Client: What surface of the target does this nanobody cover?

Consultant: A largely helical face, plus a loop near the N-terminus, of a type II toxin-antitoxin death-on-curing family toxin from a Chloroflexota bacterium. All structures and binding outcomes here are computed estimates, not measurements.

Client: The target sequence is: MAIYLTALDVEALHVFVMERTGNAPASLRDRALLESAVMRPQMAVHYANADLLAQCALLAVGISQAQAFVDGNKRTAFIAADVFLRANGCLFTEDPLEMARRLEAVASRGGSEEETTAGFAQCLRANVILSQFG

The starting nanobody is: QVQLVESGGGLVQAGGSLRLSCAASGFTFSSHFMHWYRQAPGKEREWVAAIFVDGSSTHYADSVKGRFTISRDNAKNTVYLQMNSLKPEDTAVYYCNVWIYDEGFKLDDYWGQGTQVTVSS

Predicted structure:
């Protein structure tokens, strides 16, 4: 069973993201949207047998597109995906900034949420390895 | 500067209990994920438990589930590991660990120096 982030965990990551980019933490616009986003991976396992990388893509798209924060949603989505993968024994094969750019490029194509999620999952499958220690 | 200092290790008979503490400084403790790892002689370091920012979000290695409990006290910047029903195979150096993003947004590990736990038969 995978290890999952809660809404409180993602809020903490958002504070970190905003601090490191020189901004005050943005208020949480809608906690229910965030709670829905963090539950998507577990729901997809139950209803669709989603593998770990599909779950990661659902988490990232959920956070990014839910717009639960006033600002910083895309970077928070990337950081949450990074933490989720590491907690579950996976690492990006490339530099974190390059991975963030690849994931943003998928999101910018303007497809449906389902198409964006599939694109994220495909990007992850090409760029993630198993971690020996994590 | 990030510092993690473990304490509470010692010698205990099988079936006994110990409570480990890890005092943290140099980062905003309440907003970070905390972990316990252990390393037995001649073996690789292995993950034991994690506690996330939501203090009810706790995770355990199968070998310790039901026997070990991780908790945190954000007012004291301290994470704990309550170890019950100890077995000789729990003998190891126990390490506290935190994940912190560096200035380039790379997720790095920070480790304490460890505390020895020895469980006698």
């Amino acid at each position: 069973m995978a290890i999952y982030l809660t809404a409180l965990d993602v809020e903490a990551l958002h504070v970190f993201v905003m601090e490191r980019t020189g901004n005050a933490p943005a208020s949480l616009r809608d906690r229910a949207l965030l709670e829905s986003a963090v539950m998507r991976p577990q729901m997809a396992v139950h209803y669709a047998n989603a593998d770990l990388l599909a779950q990661c893509a659902l988490l990232a798209v959920g956070i990014s597109q839910a717009q639960a924060f006033v600002d910083g949603n895309k970077r928070t989505a990337f950081i949450a995906a990074d933490v989720f993968l590491r907690a579950n024994g996976c690492l990006f094969t490339e530099d974190p900034l390059e991975m963030a750019r690849r994931l943003e490029a998928v999101a910018s194509r303007g497809g449906s949420e389902e198409e964006t999620t599939a694109g994220f999952a495909q990007c992850l499958r090409a760029n993630v390895i198993l971690s020996q220690f994590g | 500067q990030v510092q993690l200092v473990e304490s509470g290790g010692g010698l205990v008979q099988a079936g006994g209990s110990l409570r480990l503490s890890c005092a943290a400084s140099g980062f905003t403790f309440s907003s970070h994920f905390m972990h316990w790892y252990r390393q037995a002689p001649g073996k690789e370091r292995e993950w034991v438990a994690a506690i996330f920012v939501d203090g009810s979000s706790t995770h355990y290695a199968d070998s310790v589930k039901g026997r070990f409990t991780i908790s945190r006290d954000n007012a004291k910047n301290t994470v704990y590991l309550q170890m019950n029903s100890l077995k000789p195979e729990d003998t190891a150096v126990y390490y506290c660990n935190v994940w912190i993003y560096d200035e380039g947004f790379k997720l790095d590990d920070y480790w304490g120096q460890g505390t020895q736990v020895t469980v006698s038969s």

How do they meet?

Consultant: I number sequentially along each chain, without an antibody scheme. The binder's CDR2 lies against target Ile3 to Ala12, its CDR1 Phe33 touches target Leu5, Asp9 and Val83, and its CDR3 covers target Phe16, Arg20 and the helix from Ile79 to Ala87. The best design so far is our baseline, and every mutation is in the binder.

Client: Is Y101F predicted to be a gain-of-affinity mutation?

Consultant: No, it reduces predicted affinity. Binder Tyr101 rests against target Phe16, Ile79 and Val83 and hydrogen-bonds to Asp82. Phenylalanine lacks the hydroxyl, so losing that bond may be the cost, but the mutant has no reliable model to confirm it.

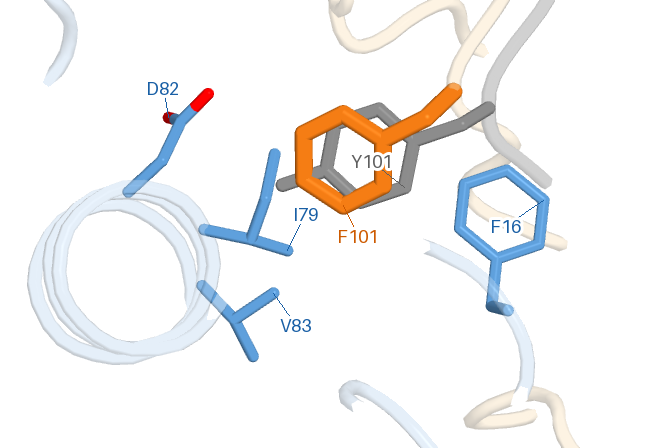
Y101F, with the old side chain gray, the new one orange, and target Phe16, Ile79, Asp82 and Val83 blue. The close-ups each come from a single predicted structure, whose polar contacts are dashed; the text follows the consensus of the predictions, so the two can differ.

Client: Does F52Y/I100T/F105L show enhanced affinity over the baseline?

Consultant: No, computed affinity is diminished. Binder Phe52 sits on target Ile3, Leu5 and Asp9, and binder Phe105 on target Phe16 and Arg20, while binder Ile100 has no consistent partner. Adding a hydroxyl to one ring or removing the other could spoil the fit, though the mutant's placement is uncertain.

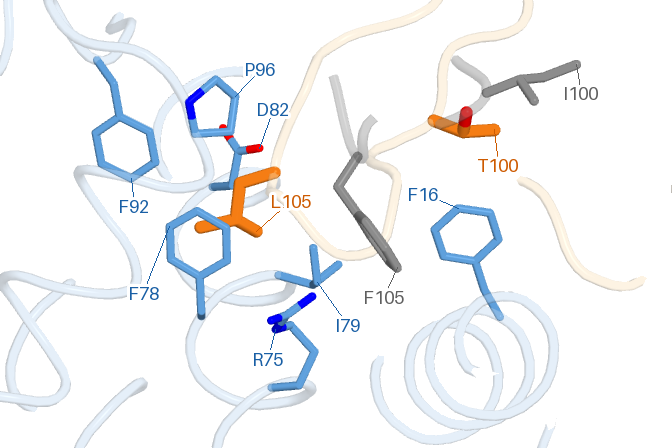
F105L and I100T laid onto the earlier pose, near target Phe16, Arg75, Phe78 and Ile79.

Client: Is binding lost with S31F/S57N/Y101F?

Consultant: No, a large gain is predicted, and this becomes the baseline. Both serines only graze the target. Now binder Phe31 meets target Val15, and binder Asn57 lies against target Thr6 while hydrogen-bonding to Asp9 and the Tyr4 backbone, a job suited to an amide. Binder Phe101 keeps target Ile79 and Val83 but loses the Asp82 bond. Since Y101F alone lowers predicted affinity, the gain probably depends on one or both serine replacements.

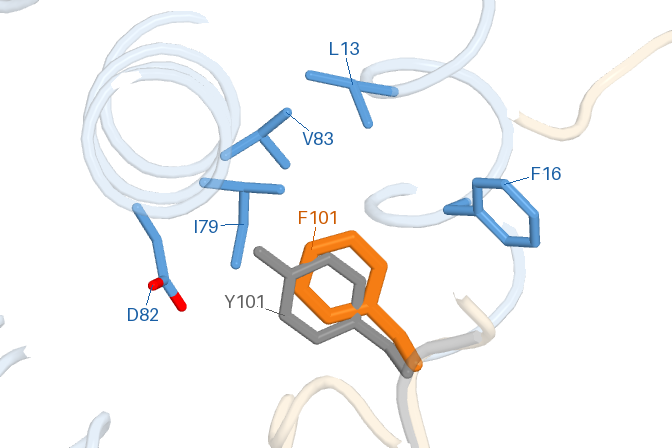
Y101F among target Leu13, Phe16, Ile79, Asp82 and Val83.

Client: Does F31V/L107W/D109Q favour or disfavour binding?

Consultant: It strongly disfavours predicted binding, and no dependable pose emerges. In the baseline, target Arg86 is held by packing and a backbone hydrogen bond from binder Leu107 and a salt bridge from binder Asp109. Glutamine removes the charge, tryptophan may crowd the site, and valine may fall short of target Val15.

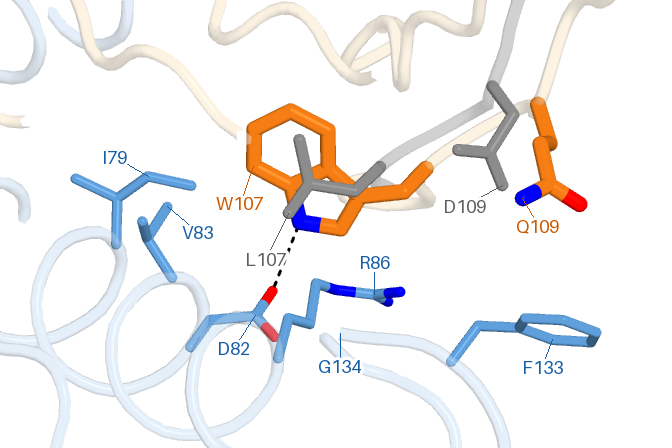
L107W and D109Q with target Asp82, Val83, Arg86 and Gly134.

Client: Does F31R/F52L/L107G bring a gain in affinity?

Consultant: No, modelled affinity drops sharply. These three binder positions supply hydrophobic contacts with target Val15, Ile3 and Leu5, and Val83, respectively. Arginine brings charge, leucine is smaller than the ring it replaces, and glycine has no side chain. Lost packing is a plausible cause, though the complex is too uncertain to inspect.

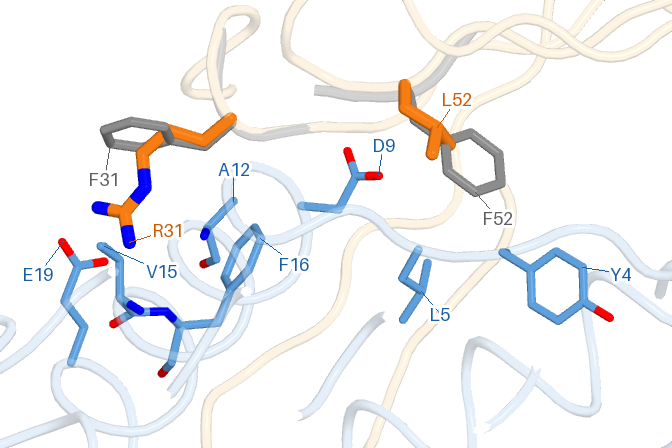
F52L and F31R laid onto the earlier pose, beside target Leu5, Asp9, Val15 and Glu19.

Client: Is affinity enhanced in F31L/F101E/D109N?

Consultant: No, it is predicted to be greatly diminished. Binder Leu31 still reaches target Val15. Binder Glu101, however, puts a carboxylate against target Phe16 and Ile79, near the acidic Asp82, and binder Asn109 trades the salt bridge with target Arg86 for a hydrogen bond to the Gly134 backbone. Burying a charge and losing that ion pair could both contribute.

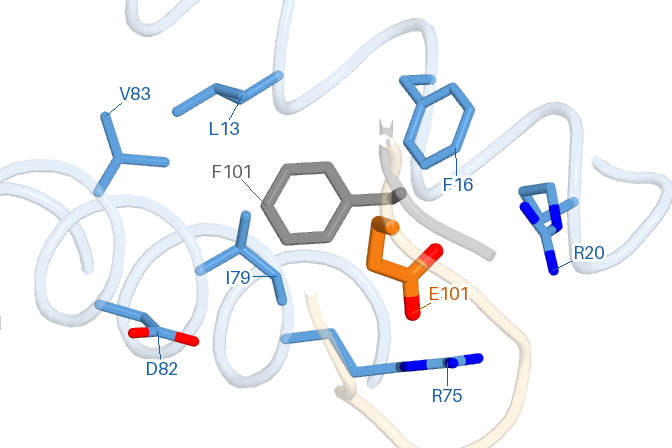
F101E with target Phe16, Arg20, Ile79, Asp82 and Val83.

Client: Does N57Y/F105W/L107W lose binding?

Consultant: Yes, computed binding declines steeply. Tyrosine removes the binder's Asn57 amide, which links target Tyr4 and Asp9. The tryptophans add bulk where binder Phe105 meets target Arg20 and Ile79 and binder Leu107 meets target Val83 and Arg86. Without a trustworthy structure, crowding is only an inference.

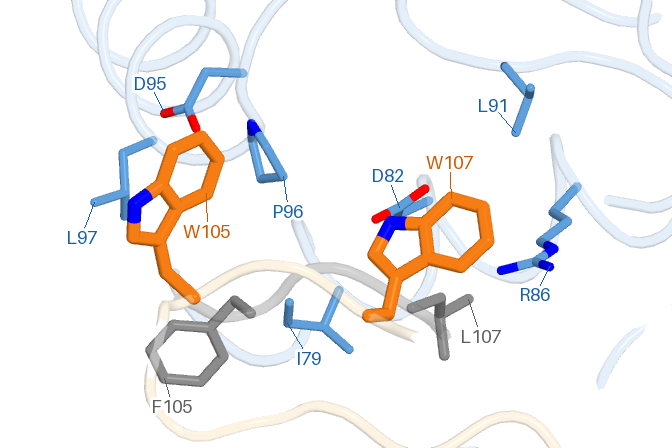
F105W and L107W laid onto the earlier pose, near target Ile79, Asp82, Arg86 and Pro96.

Client: Comment on whether V53L favours or disfavours binding.

Consultant: It disfavours binding in the prediction. Binder Leu53 keeps valine's backbone hydrogen bond to target Asp9 and contact with Ala12, and extends to Leu13. Meanwhile binder Phe33 loses its packing against target Asp9, as does binder Asp54 against target Thr6. The longer side chain may gain its reach by shifting its neighbours.

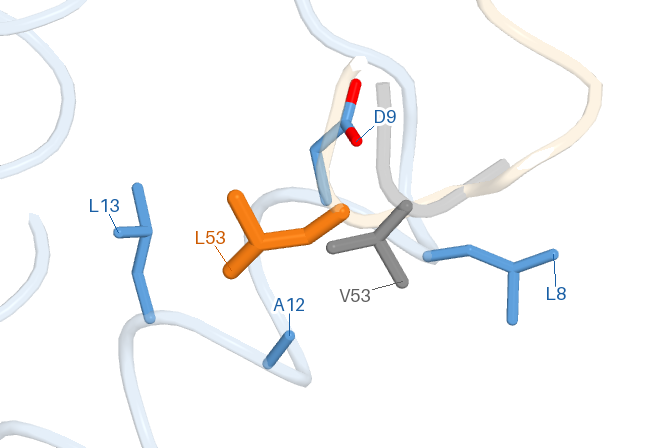
V53L beside target Leu8, Asp9, Ala12 and Leu13.

Client: Is D54N/N57H/D102L a gain-of-affinity combination?

Consultant: No, it greatly reduces expected affinity, leaving the pose unresolved. In the baseline, binder Asp54 and Asn57 form a hydrogen-bond network with target Tyr4, Thr6 and Asp9, while binder Asp102 only brushes target Arg20. Hydrogen bonds depend on geometry, so even polar replacements may disrupt that network.

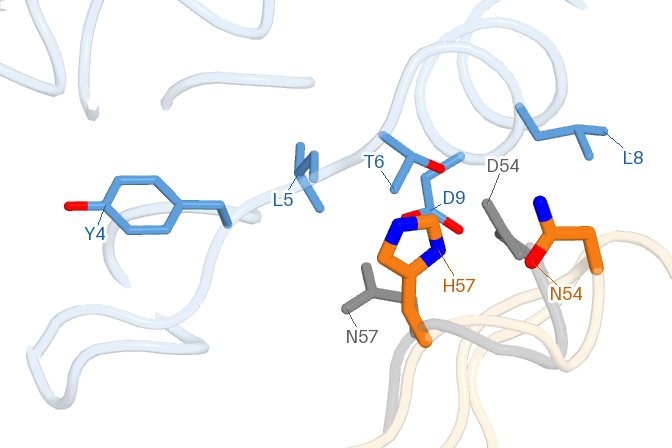
N57H and D54N laid onto the earlier pose, with target Tyr4, Thr6, Leu8 and Asp9.

Client: Does H59R/F101S/L107R show higher affinity than the baseline?

Consultant: No, its predicted affinity is far lower. Binder His59 normally leans on target Ile3, and binder Phe101 and Leu107 together cover target Ile79, Val83 and Arg86. The mutant cannot be placed reliably, but serine would uncover hydrophobic surface, and binder Arg107 could repel target Arg86.

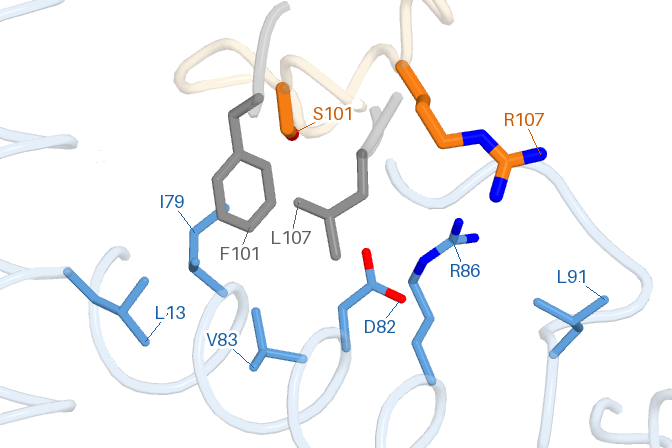
F101S and L107R with target Ile79, Asp82, Val83 and Arg86.

Client: Is binding lost with F33M/F52L/F105S?

Consultant: Yes, modelled binding declines greatly, with no convincing pose. Three binder rings disappear: Phe33 from target Leu5, Asp9, Leu13 and Val83, Phe52 from the target's N-terminal patch, and Phe105 from target Arg20 and Ile79. Flexible or smaller side chains probably cannot replace their broad surfaces, although the individual costs are unknown.

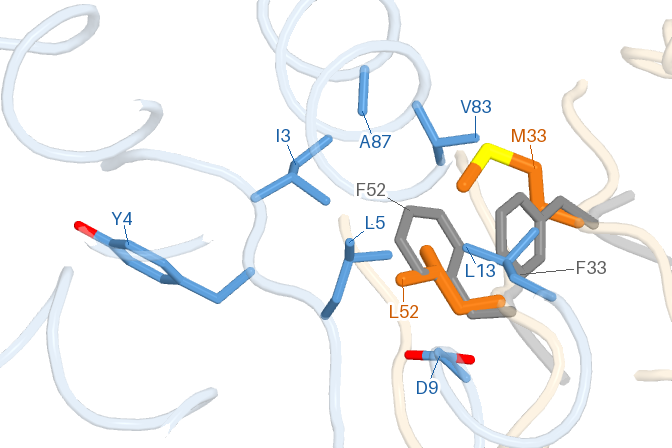
F52L and F33M with target Ile3, Leu5, Asp9, Leu13 and Val83.

Client: Does D54Y favour or disfavour binding?

Consultant: It disfavours computed binding. Binder Asp54 hydrogen-bonds to target Thr6, lies against Thr6 and Leu8, and makes a backbone hydrogen bond to Asp9. Tyrosine loses those bonds and only skims target Leu8, suggesting that a bulky ring fits this polar site poorly.

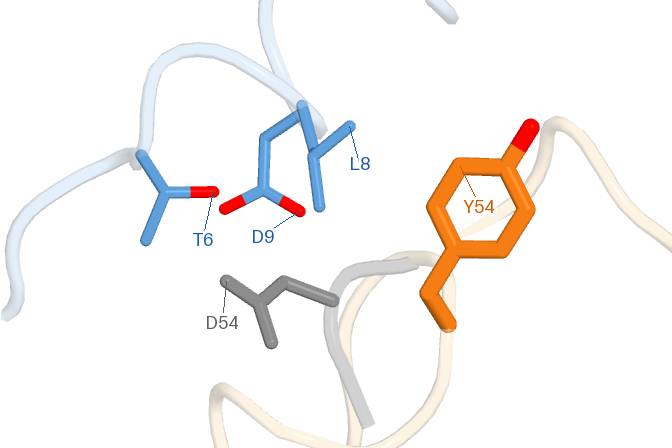
D54Y beside target Thr6, Leu8 and Asp9.

Client: Does F31H/F33I/V53P give a gain in affinity?

Consultant: No, predicted affinity falls heavily. Histidine is a more polar partner for target Val15, isoleucine removes the binder's Phe33 ring, and proline lacks the backbone NH that binder Val53 may use to bond to target Asp9. These remain possibilities, because the mutant's own contacts are uncertain.

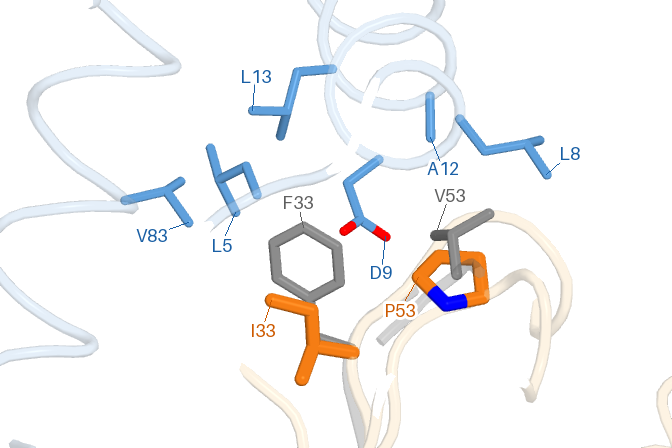
F33I and V53P laid onto the earlier pose, with target Leu5, Asp9, Ala12, Leu13 and Val83.

Client: Does G55P show enhanced affinity over the baseline?

Consultant: Yes, modelled affinity is enhanced, and the mutation joins the baseline. Neither glycine nor proline at binder position 55 touches the target consistently, so contacts don't explain the gain. Proline restricts the backbone and may steady the loop carrying binder Asp54 and Asn57.

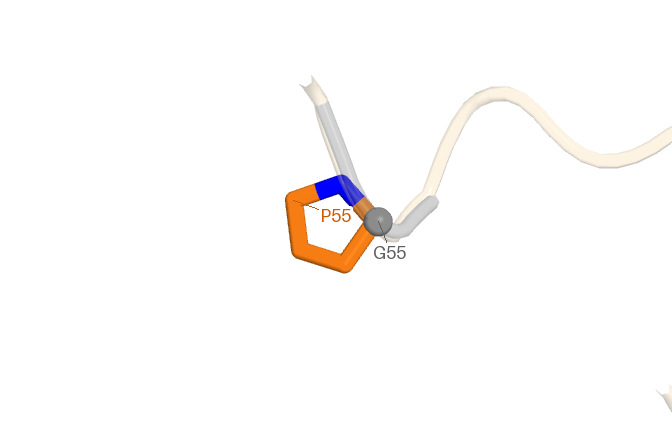
G55P, with no target residue close enough to be drawn.

Client: Is binding lost with V53L on this baseline?

Consultant: No, predicted binding is preserved at about the same level, and the baseline keeps valine. Binder Leu53 again adds target Leu13, and binder Phe31 exchanges target Ala12 for Phe16 and Glu19. Binder Phe33 and Asp54 lose the same packing as before. Only binder Pro55 distinguishes this from the earlier V53L mutant, so leucine's effect appears to depend on the surrounding loop.

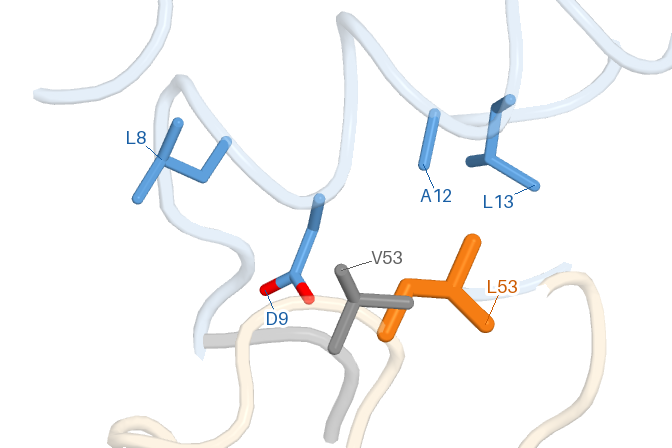
V53L with target Leu8, Asp9, Ala12 and Leu13.

Client: Comment on whether H32S/V53L/D108E favours or disfavours binding.

Consultant: It favours predicted binding, and all three mutations enter the baseline. Binder Leu53 reaches target Leu13 with the same neighbouring gains and losses, and binder Glu103 now rests on target Arg20. Binder position 32 has no regular target partner as histidine or serine, and either acid at 108 only grazes target Arg86. Since V53L alone is neutral here, H32S, D108E or both probably matter, though their contacts don't show how.

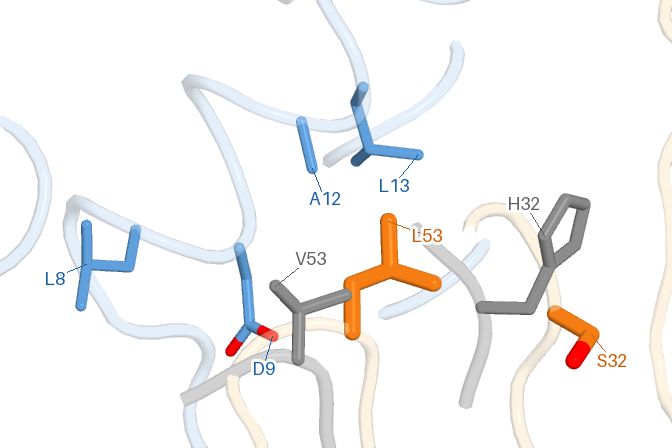
V53L and H32S with target Leu8, Asp9, Ala12 and Leu13.

Client: Which design is best overall?

Consultant: That mutant, which carries S31F/H32S/V53L/G55P/S57N/Y101F/D108E relative to the start. It is predicted to bind far better than the starting nanobody, with a confidently modelled interface. Its sequence is: QVQLVESGGGLVQAGGSLRLSCAASGFTFSFSFMHWYRQAPGKEREWVAAIFLDPSNTHYADSVKGRFTISRDNAKNTVYLQMNSLKPEDTAVYYCNVWIFDEGFKLEDYWGQGTQVTVSS

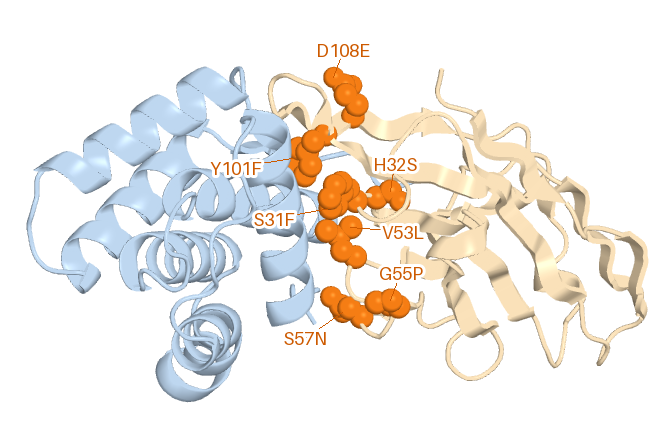
The whole final complex, with the target pale blue, the binder pale orange, and side chains that differ from the start as orange spheres.

Client: What does this target want from a binder?

Consultant: The predictions favour broad hydrophobic cover with polar anchors at either end. Binder Phe31, Phe33, Phe52 and Leu53 cover the target from Ile3 to Glu19, while binder Phe101 and Phe105 span target Phe16 and Ile79. At one end, the binder's short polar Asp54 and Asn57 bond to target Tyr4, Thr6 and Asp9, with proline favoured at binder position 55. At the other, binder Trp99, Leu107 and the acidic Asp109 surround target Arg86.

The predictions disfavour a bulky ring at binder position 54. They also weigh against shrinking the aromatic side chains, putting charge at 101 or 107, placing tryptophan at 105 or 107, and neutralising Asp109, although those warnings come from combined mutations and are less certain for any single position.